# Nanobody mutations at the helical face of ribosomal protein uL29

The binder, a 120-residue nanobody, covered a helical surface of large ribosomal subunit protein uL29, where arginines and lysines lay among leucines and isoleucines. All structures and binding effects described here were computed, and none was measured experimentally.

Target sequence: MAETKKTAKAAVVKTVDDLKKELAEKRNDLLQAKRSRAAGELVNPKALRSLRKDIARLLTQINEKESK

Starting binder: ELQLVESGGGLVQAGGSLTVSCAASGDLTSFKMTGWSRQAPGKERELVAEIFSNGIIVYADTVKGRFTISRDNAKNTLYLQMNSLKPEDTAMYYCAADRLTDDDYDIDHWGQGTQVTVSG

Structure prediction before any mutation:
Amino acid sequence: MAETKKTAKAAVVKTVDDLKKELAEKRNDLLQAKRSRAAGELVNPKALRSLRKDIARLLTQINEKESK
Amino acid sequence: ELQLVESGGGLVQAGGSLTVSCAASGDLTSFKMTGWSRQAPGKERELVAEIFSNGIIVYADTVKGRFTISRDNAKNTLYLQMNSLKPEDTAMYYCAADRLTDDDYDIDHWGQGTQVTVSG
């Protein structure tokens, strides 16, 4: 039985490259949302907070994989 | 107050290389993210490349493998080395820094931009 550090859980196990791709997507989404707000468009504040939380989690996950 | 000044833009032929620089008036290492975005005429601004304080680097798919972001902490300067340039890379390139905090985020730290024009 394989050691479970990298064993798939209920969610799909992602590589560092997959996580970095998600991070870039979330960062671009945040960029667009902040520019829309600056241009006077209505932007959902919960969406902004959710993007920031997603970004923080991705950074932690990537850091854990790279520092091992 | 952080000031960011981009430089090094210009006209370059397709297939060529160019390096743009971003000089900062403050300590870039105090920011959670430093990076580059660009905006081509008639298009939305898009992420190009970012370095995070923990050393993570990300690139947009459209530039991956051709562009390299780097930072010289001693000189407080961010760089973007652009190789294999294409006409679609024509854009105003902006340097940015972000503390990624909830309360202080509303002031985006970015420069005035440097124009990169790729002819070919």

Numbering runs sequentially along each chain and follows no antibody scheme. At the start, target Arg27 lay against binder Met33, Leu47, Glu50 and Phe52 and formed salt bridges with Glu50 and Asp98. CDR2 covered target Leu23, Leu59 and Ile62, while CDR3 aspartates paired with target Lys34. Each variant was built on and compared with the template, the best design so far. All mutations were in the binder.

## Variant 1

With Ile56 to Leu and Asp108 to Asn in place, predicted binding fell. In CDR2, Leu56 kept target Ile62 but exchanged Leu59 for Lys20. In CDR3, uncharged Asn108 made a hydrogen bond to target Lys34 instead of a salt bridge. Binder Val58 also lost target Leu23 and Ala24. Neither mutation could be blamed alone.

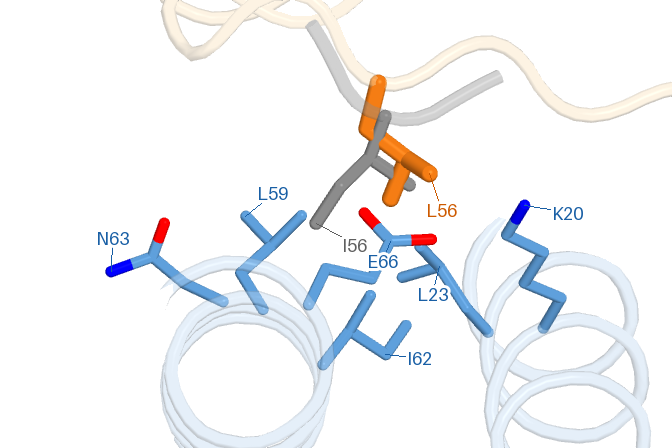
Ile56 to Leu, with the old side chain gray, the new one orange, and target residues including Lys20, Leu59 and Ile62 blue. In every panel, a dashed line is a polar contact in that particular model; only those that persist from model to model count as bonds in the text.

## Variant 2

Met33 to Trp and Ile56 to Phe were modelled together, and the verdict was a large loss. Met33 in CDR1 had rested on target Arg27, and Ile56 on target Leu59 and Ile62. The variant could not be placed reliably, so crowding by either larger ring was only a possible cause.

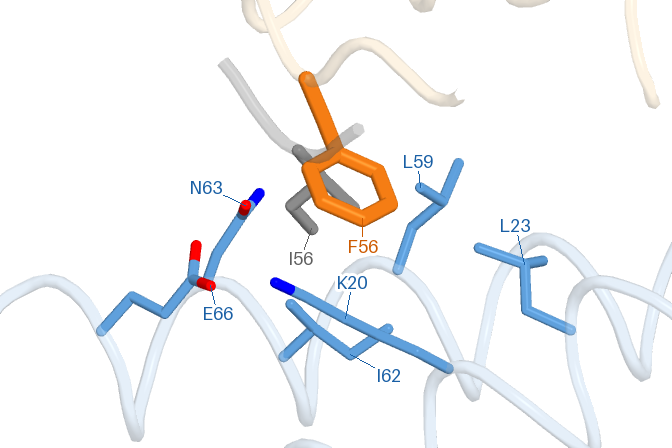
Ile56 to Phe, with target Leu59, Ile62 and Asn63.

## Variant 3

In a word, the prediction for Ile56 to Val with Tyr105 to Asp was neutral. The smaller valine, still branched near the backbone, kept target Leu59 and Ile62 and added Asn63. Position 105 in CDR3 had no lasting contact in either form.

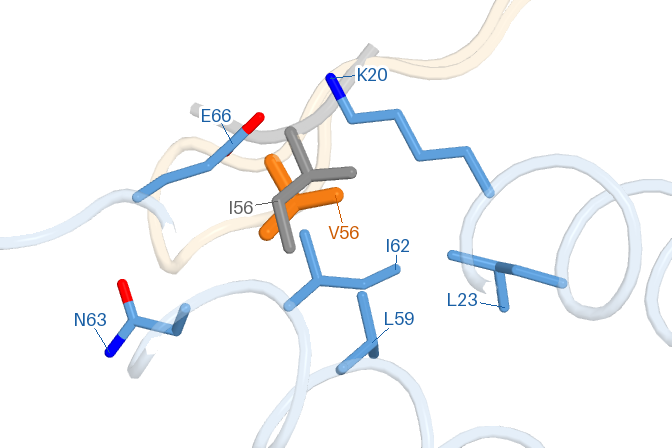
Ile56 to Val, with target Leu59, Ile62 and Asn63.

## Variant 4

Checked in silico, Arg99 to His with Asp108 to Ala looked like a wash. Neither residue at CDR3 position 99 engaged the target steadily. Ala108 gave up the salt bridge and packing with target Lys34, suggesting that this pairing was dispensable.

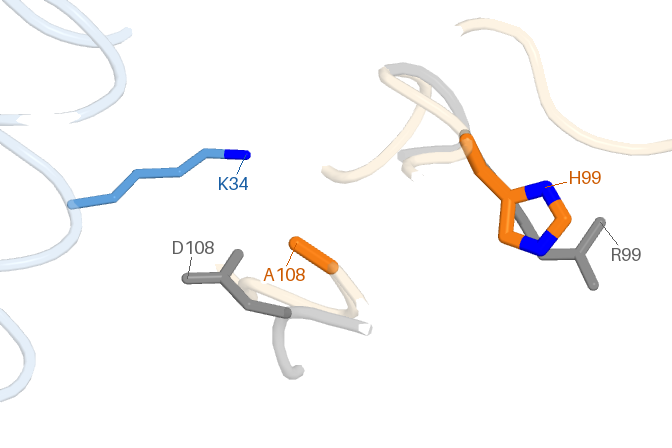
Asp108 to Ala and Arg99 to His, with target Lys34.

## Variant 5

Phe52 to His and Asn54 to Thr, both in CDR2, left predicted affinity about unchanged. The smaller, more polar His52 kept target Leu59 but lost Leu23 and Arg27, while position 54 stayed peripheral. New packing elsewhere, including binder Leu100 on target Ile55, may have compensated.

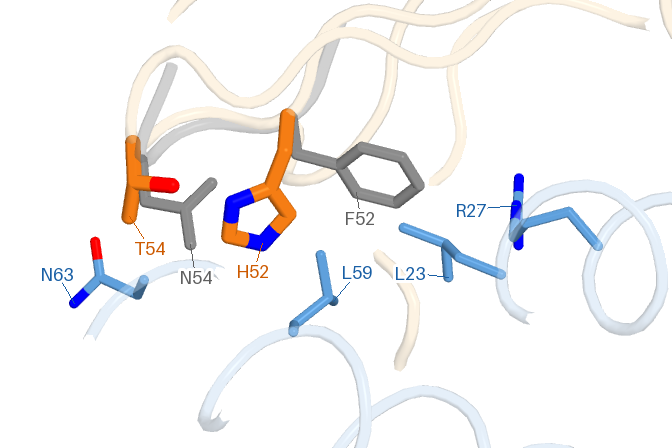
Phe52 to His and Asn54 to Thr, with target Leu23, Arg27, Leu59 and Asn63.

## Variant 6

For Tyr105 to Arg, computed affinity came back flat. Neither side chain held on to the target, so the added positive charge probably lay too far from the basic surface to matter.

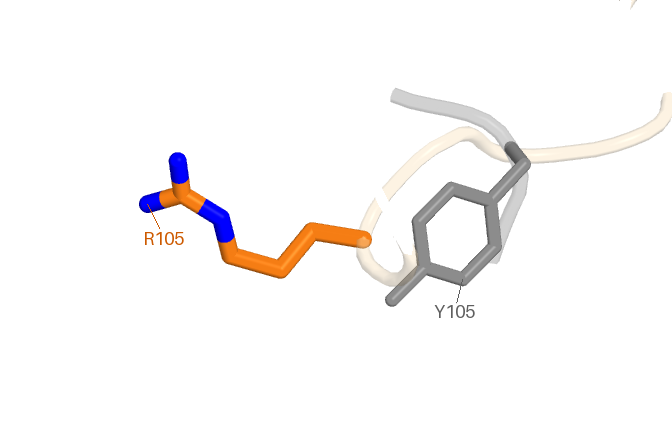
Tyr105 to Arg, with the old binder laid onto the new pose and no target residue close enough to draw.

## Variant 7

With Thr101 to Asp in place, predicted binding stayed level. Both residues only grazed target Arg52 from CDR3, and the new carboxylate formed no salt bridge with it.

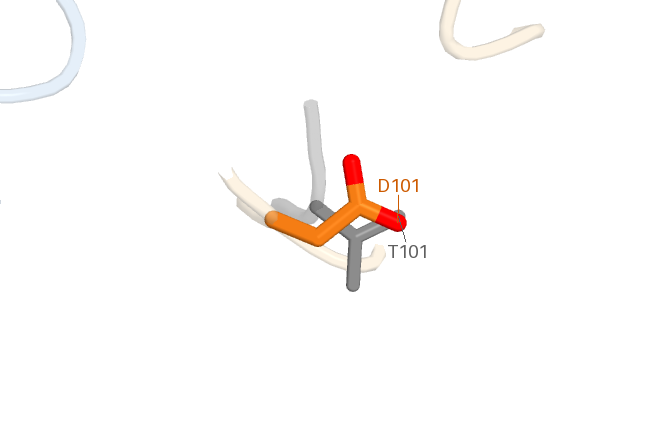
Thr101 to Asp, with no target residue near enough to draw.

## Variant 8

Tyr105 to Glu was modelled, and the verdict was neutral. Like aspartate and arginine before it, glutamate found no steady partner, suggesting that charge mattered little here. The starting design remained the template.

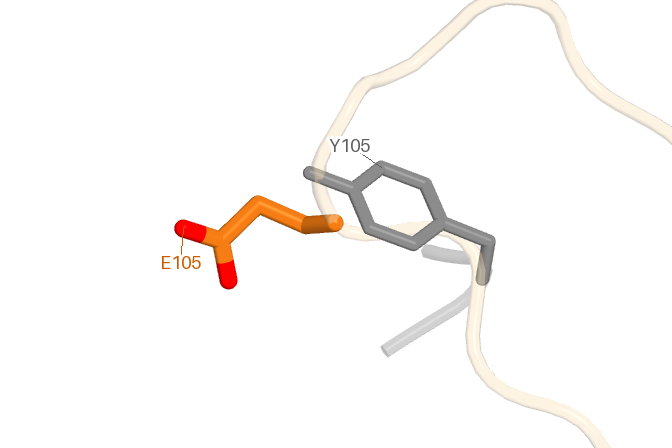
Tyr105 to Glu, with the old binder overlaid on the new pose and no target residue within drawing range.

## Variant 9

Summed up in a word, Met33 to Ile with Val58 to Ile was predicted to be better. Ile33 stayed on target Arg27. In CDR2, Ile58 kept target Lys20, Leu23 and Ala24 and, one carbon larger, also reached Arg27. Closer packing around that arginine may explain the gain, although the two contributions were not separated. This variant became the template.

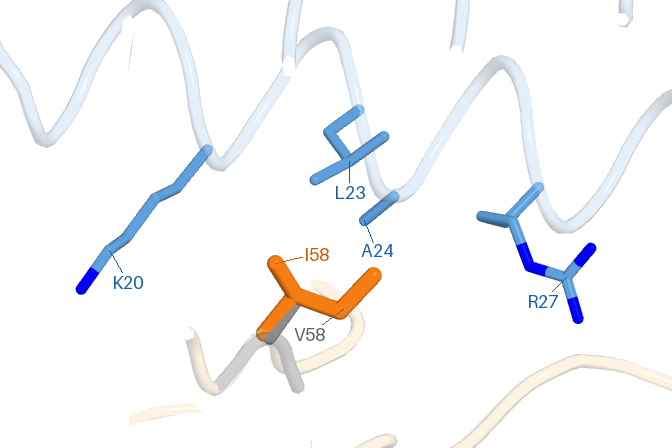
Val58 to Ile, with target Lys20, Leu23, Ala24 and Arg27.

## Variant 10

In silico, Ile58 to Phe with Asp103 to Ala looked like a major downgrade. Phe58 retained target Ala24 but lost Lys20, Leu23 and Arg27. In CDR3, Ala103 could not keep the aspartate's salt bridge to target Arg52, and binder Asp61 also lost its bridge to target Lys21.

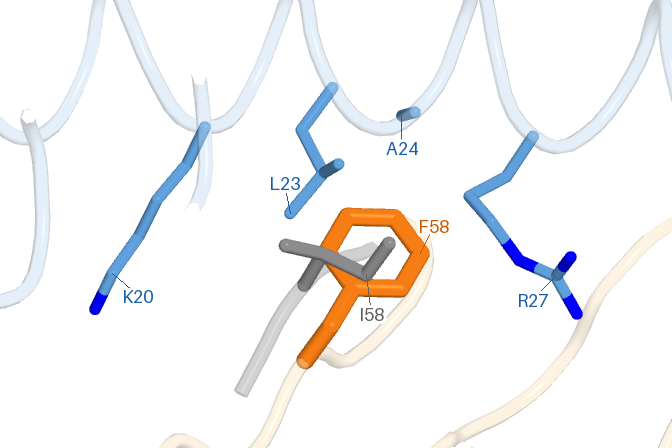
Ile58 to Phe, with target Lys20, Leu23, Ala24 and Arg27.

## Variant 11

On its own, Ile58 to Phe sharply lowered predicted affinity. No dependable model of the complex emerged, so this mutation was damaging even with Asp103 intact. The rigid ring probably did not fit where isoleucine had lain against the target helix.

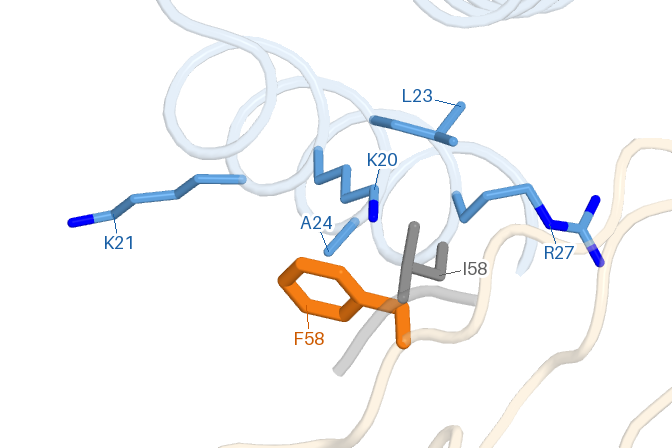
Ile58 to Phe, with target Lys20, Lys21, Leu23, Ala24 and Arg27.

## Variant 12

For Leu100 to Phe, computed affinity went up. Leucine in CDR3 had only brushed target Arg27 and Arg52, whereas phenylalanine settled against Arg52 and Ile55. Its broad ring apparently reached nonpolar surface that leucine covered poorly. The mutation joined the template.

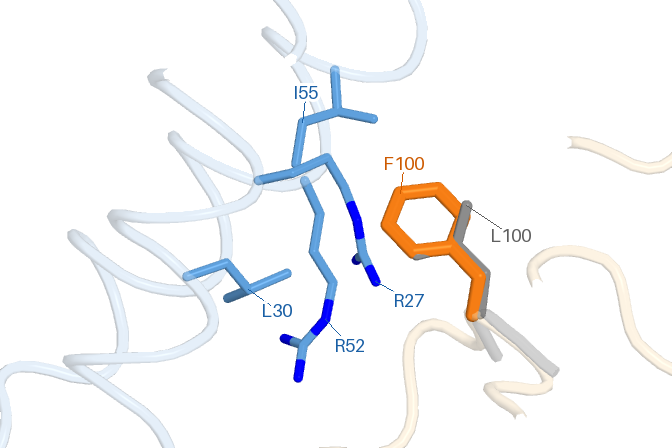
Leu100 to Phe, with target Arg27, Leu30, Arg52 and Ile55.

## Variant 13

With Phe52 to Leu and Asp103 to Tyr in place, predicted binding fell. Leu52 kept target Leu59 but lost Leu23 and Arg27, while Tyr103 leaned on target Arg52, which aspartate only skimmed in this template. His52 had shed the same contacts without a net penalty, so the contacts alone did not explain the drop. Removing negative charge near Arg52 may have contributed.

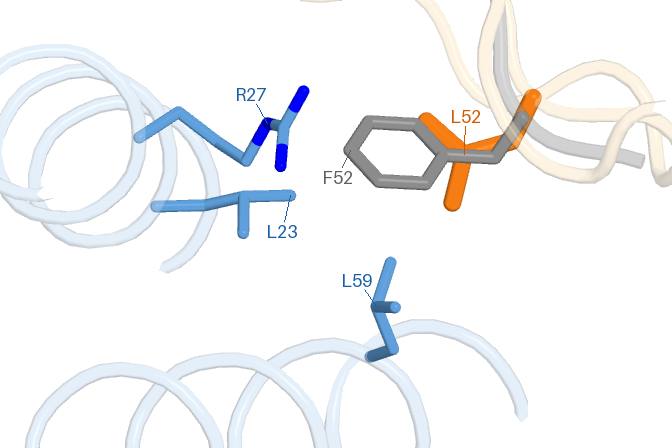
Phe52 to Leu, with target Leu23, Arg27 and Leu59.

## Variant 14

Ile33 to Trp was modelled, and the verdict was a large loss. Tryptophan still touched target Arg27, but binder Ile58 lost that residue, and binder Leu47 lost its backbone hydrogen bond to target Asn28. The bulky indole probably displaced its neighbours, which would also fit variant 2.

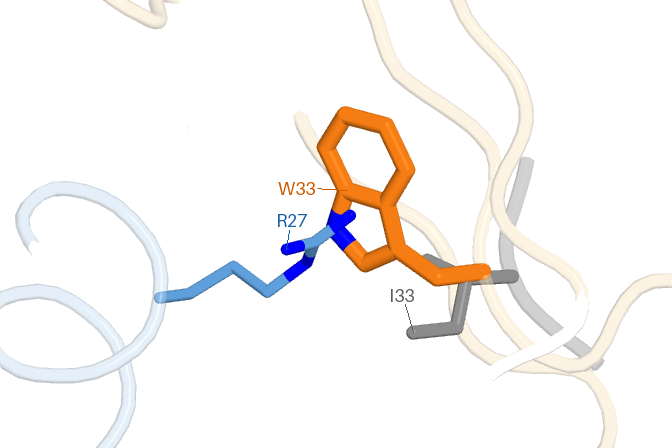
Ile33 to Trp, with target Arg27.

## Variant 15

The one-word prediction for Asp108 to Glu was neutral. The longer side chain preserved both the negative charge and the salt bridge to target Lys34, and found no new partner.

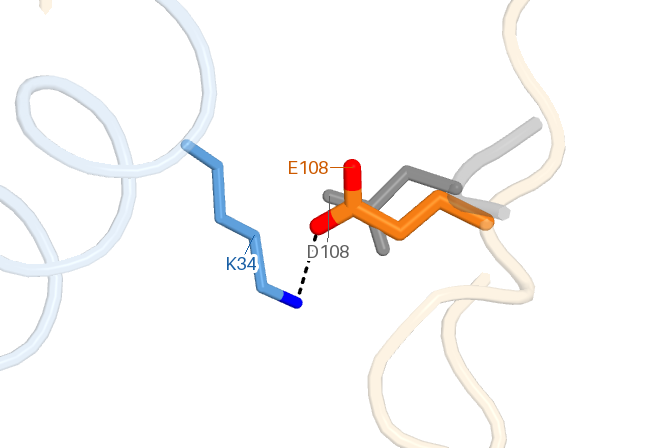
Asp108 to Glu, with target Lys34.

## Variant 16

Checked in silico, Asp108 to Ile looked like an upgrade. Isoleucine traded the salt bridge for packing against target Leu31 and Lys34. Binder Asp98 also lost its bridge to Lys34, while binder Phe100 reached target Leu30 and binder Ile57 gained a backbone hydrogen bond to target Lys20. Since the alanine and asparagine variants had brought no gain, added nonpolar bulk was a likelier cause than charge removal. The mutation entered the template.

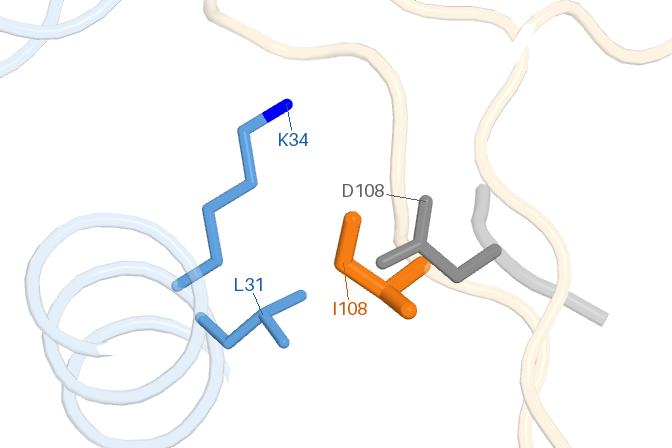
Asp108 to Ile, with target Leu31 and Lys34.

## Variant 17

Phe52 to Met kept predicted affinity about where it was. The flexible, nonpolar methionine held target Leu23 and Leu59 but lost Arg27, suggesting that a ring was not essential. The template retained phenylalanine.

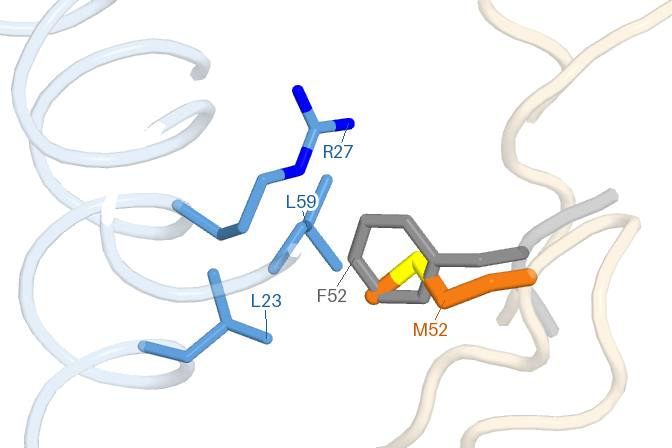
Phe52 to Met, with target Leu23, Arg27 and Leu59.

## Variant 18

For Phe100 to Ile, computed affinity went down. Isoleucine kept target Leu30 and Ile55 but lost Arg52, which also lost its salt bridge with binder Asp104. As with leucine, an aliphatic chain seemed a poor substitute for a flat ring against arginine.

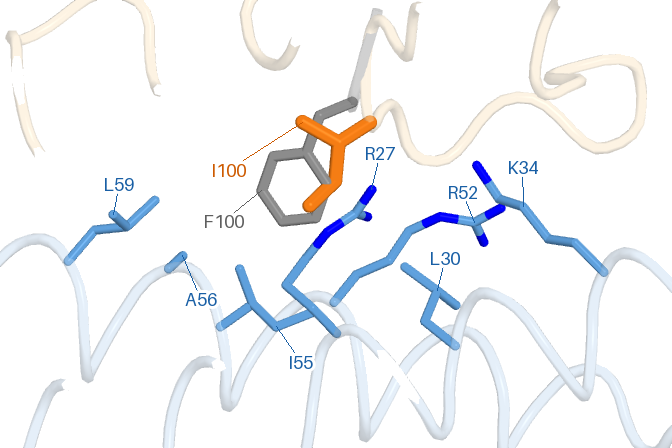
Phe100 to Ile, with target Leu30, Arg52 and Ile55.

## The final design and what the target favored

The best design was variant 16, carrying Met33 to Ile, Val58 to Ile, Leu100 to Phe and Asp108 to Ile. Its predicted binding was far better than that of the starting design.

Final binder: ELQLVESGGGLVQAGGSLTVSCAASGDLTSFKITGWSRQAPGKERELVAEIFSNGIIIYADTVKGRFTISRDNAKNTLYLQMNSLKPEDTAMYYCAADRFTDDDYDIIHWGQGTQVTVSG

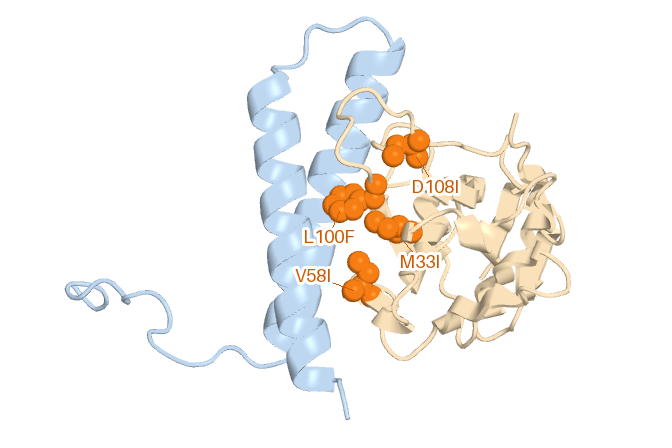
The final complex, with the target pale blue, the binder pale orange and the side chains that differ from the start as orange spheres.

The predictions favored well-fitted nonpolar side chains on this basic surface, where the long stems of arginine and lysine can serve as packing partners. They preferred isoleucines at binder positions 33 and 58, introduced together, against the target helix from Lys20 to Arg27. They also favored an aromatic ring at 100 against target Leu30, Arg52 and Ile55, and a branched nonpolar residue at 108 against target Leu31 and Lys34. Binder Phe52 and Ile56 covered the patch around target Leu59, with methionine and valine tolerated, respectively.

Acidic residues complemented this packing in the final model: binder Glu50 and Asp98 paired with target Arg27, Asp61 with target Lys21, and Asp102 and Asp104 with target Arg52, although none was tested by mutation. New charges at binder positions 101 and 105 brought no predicted benefit. The predictions argued against isoleucine at 100, and most strongly against tryptophan at 33 and phenylalanine at 58.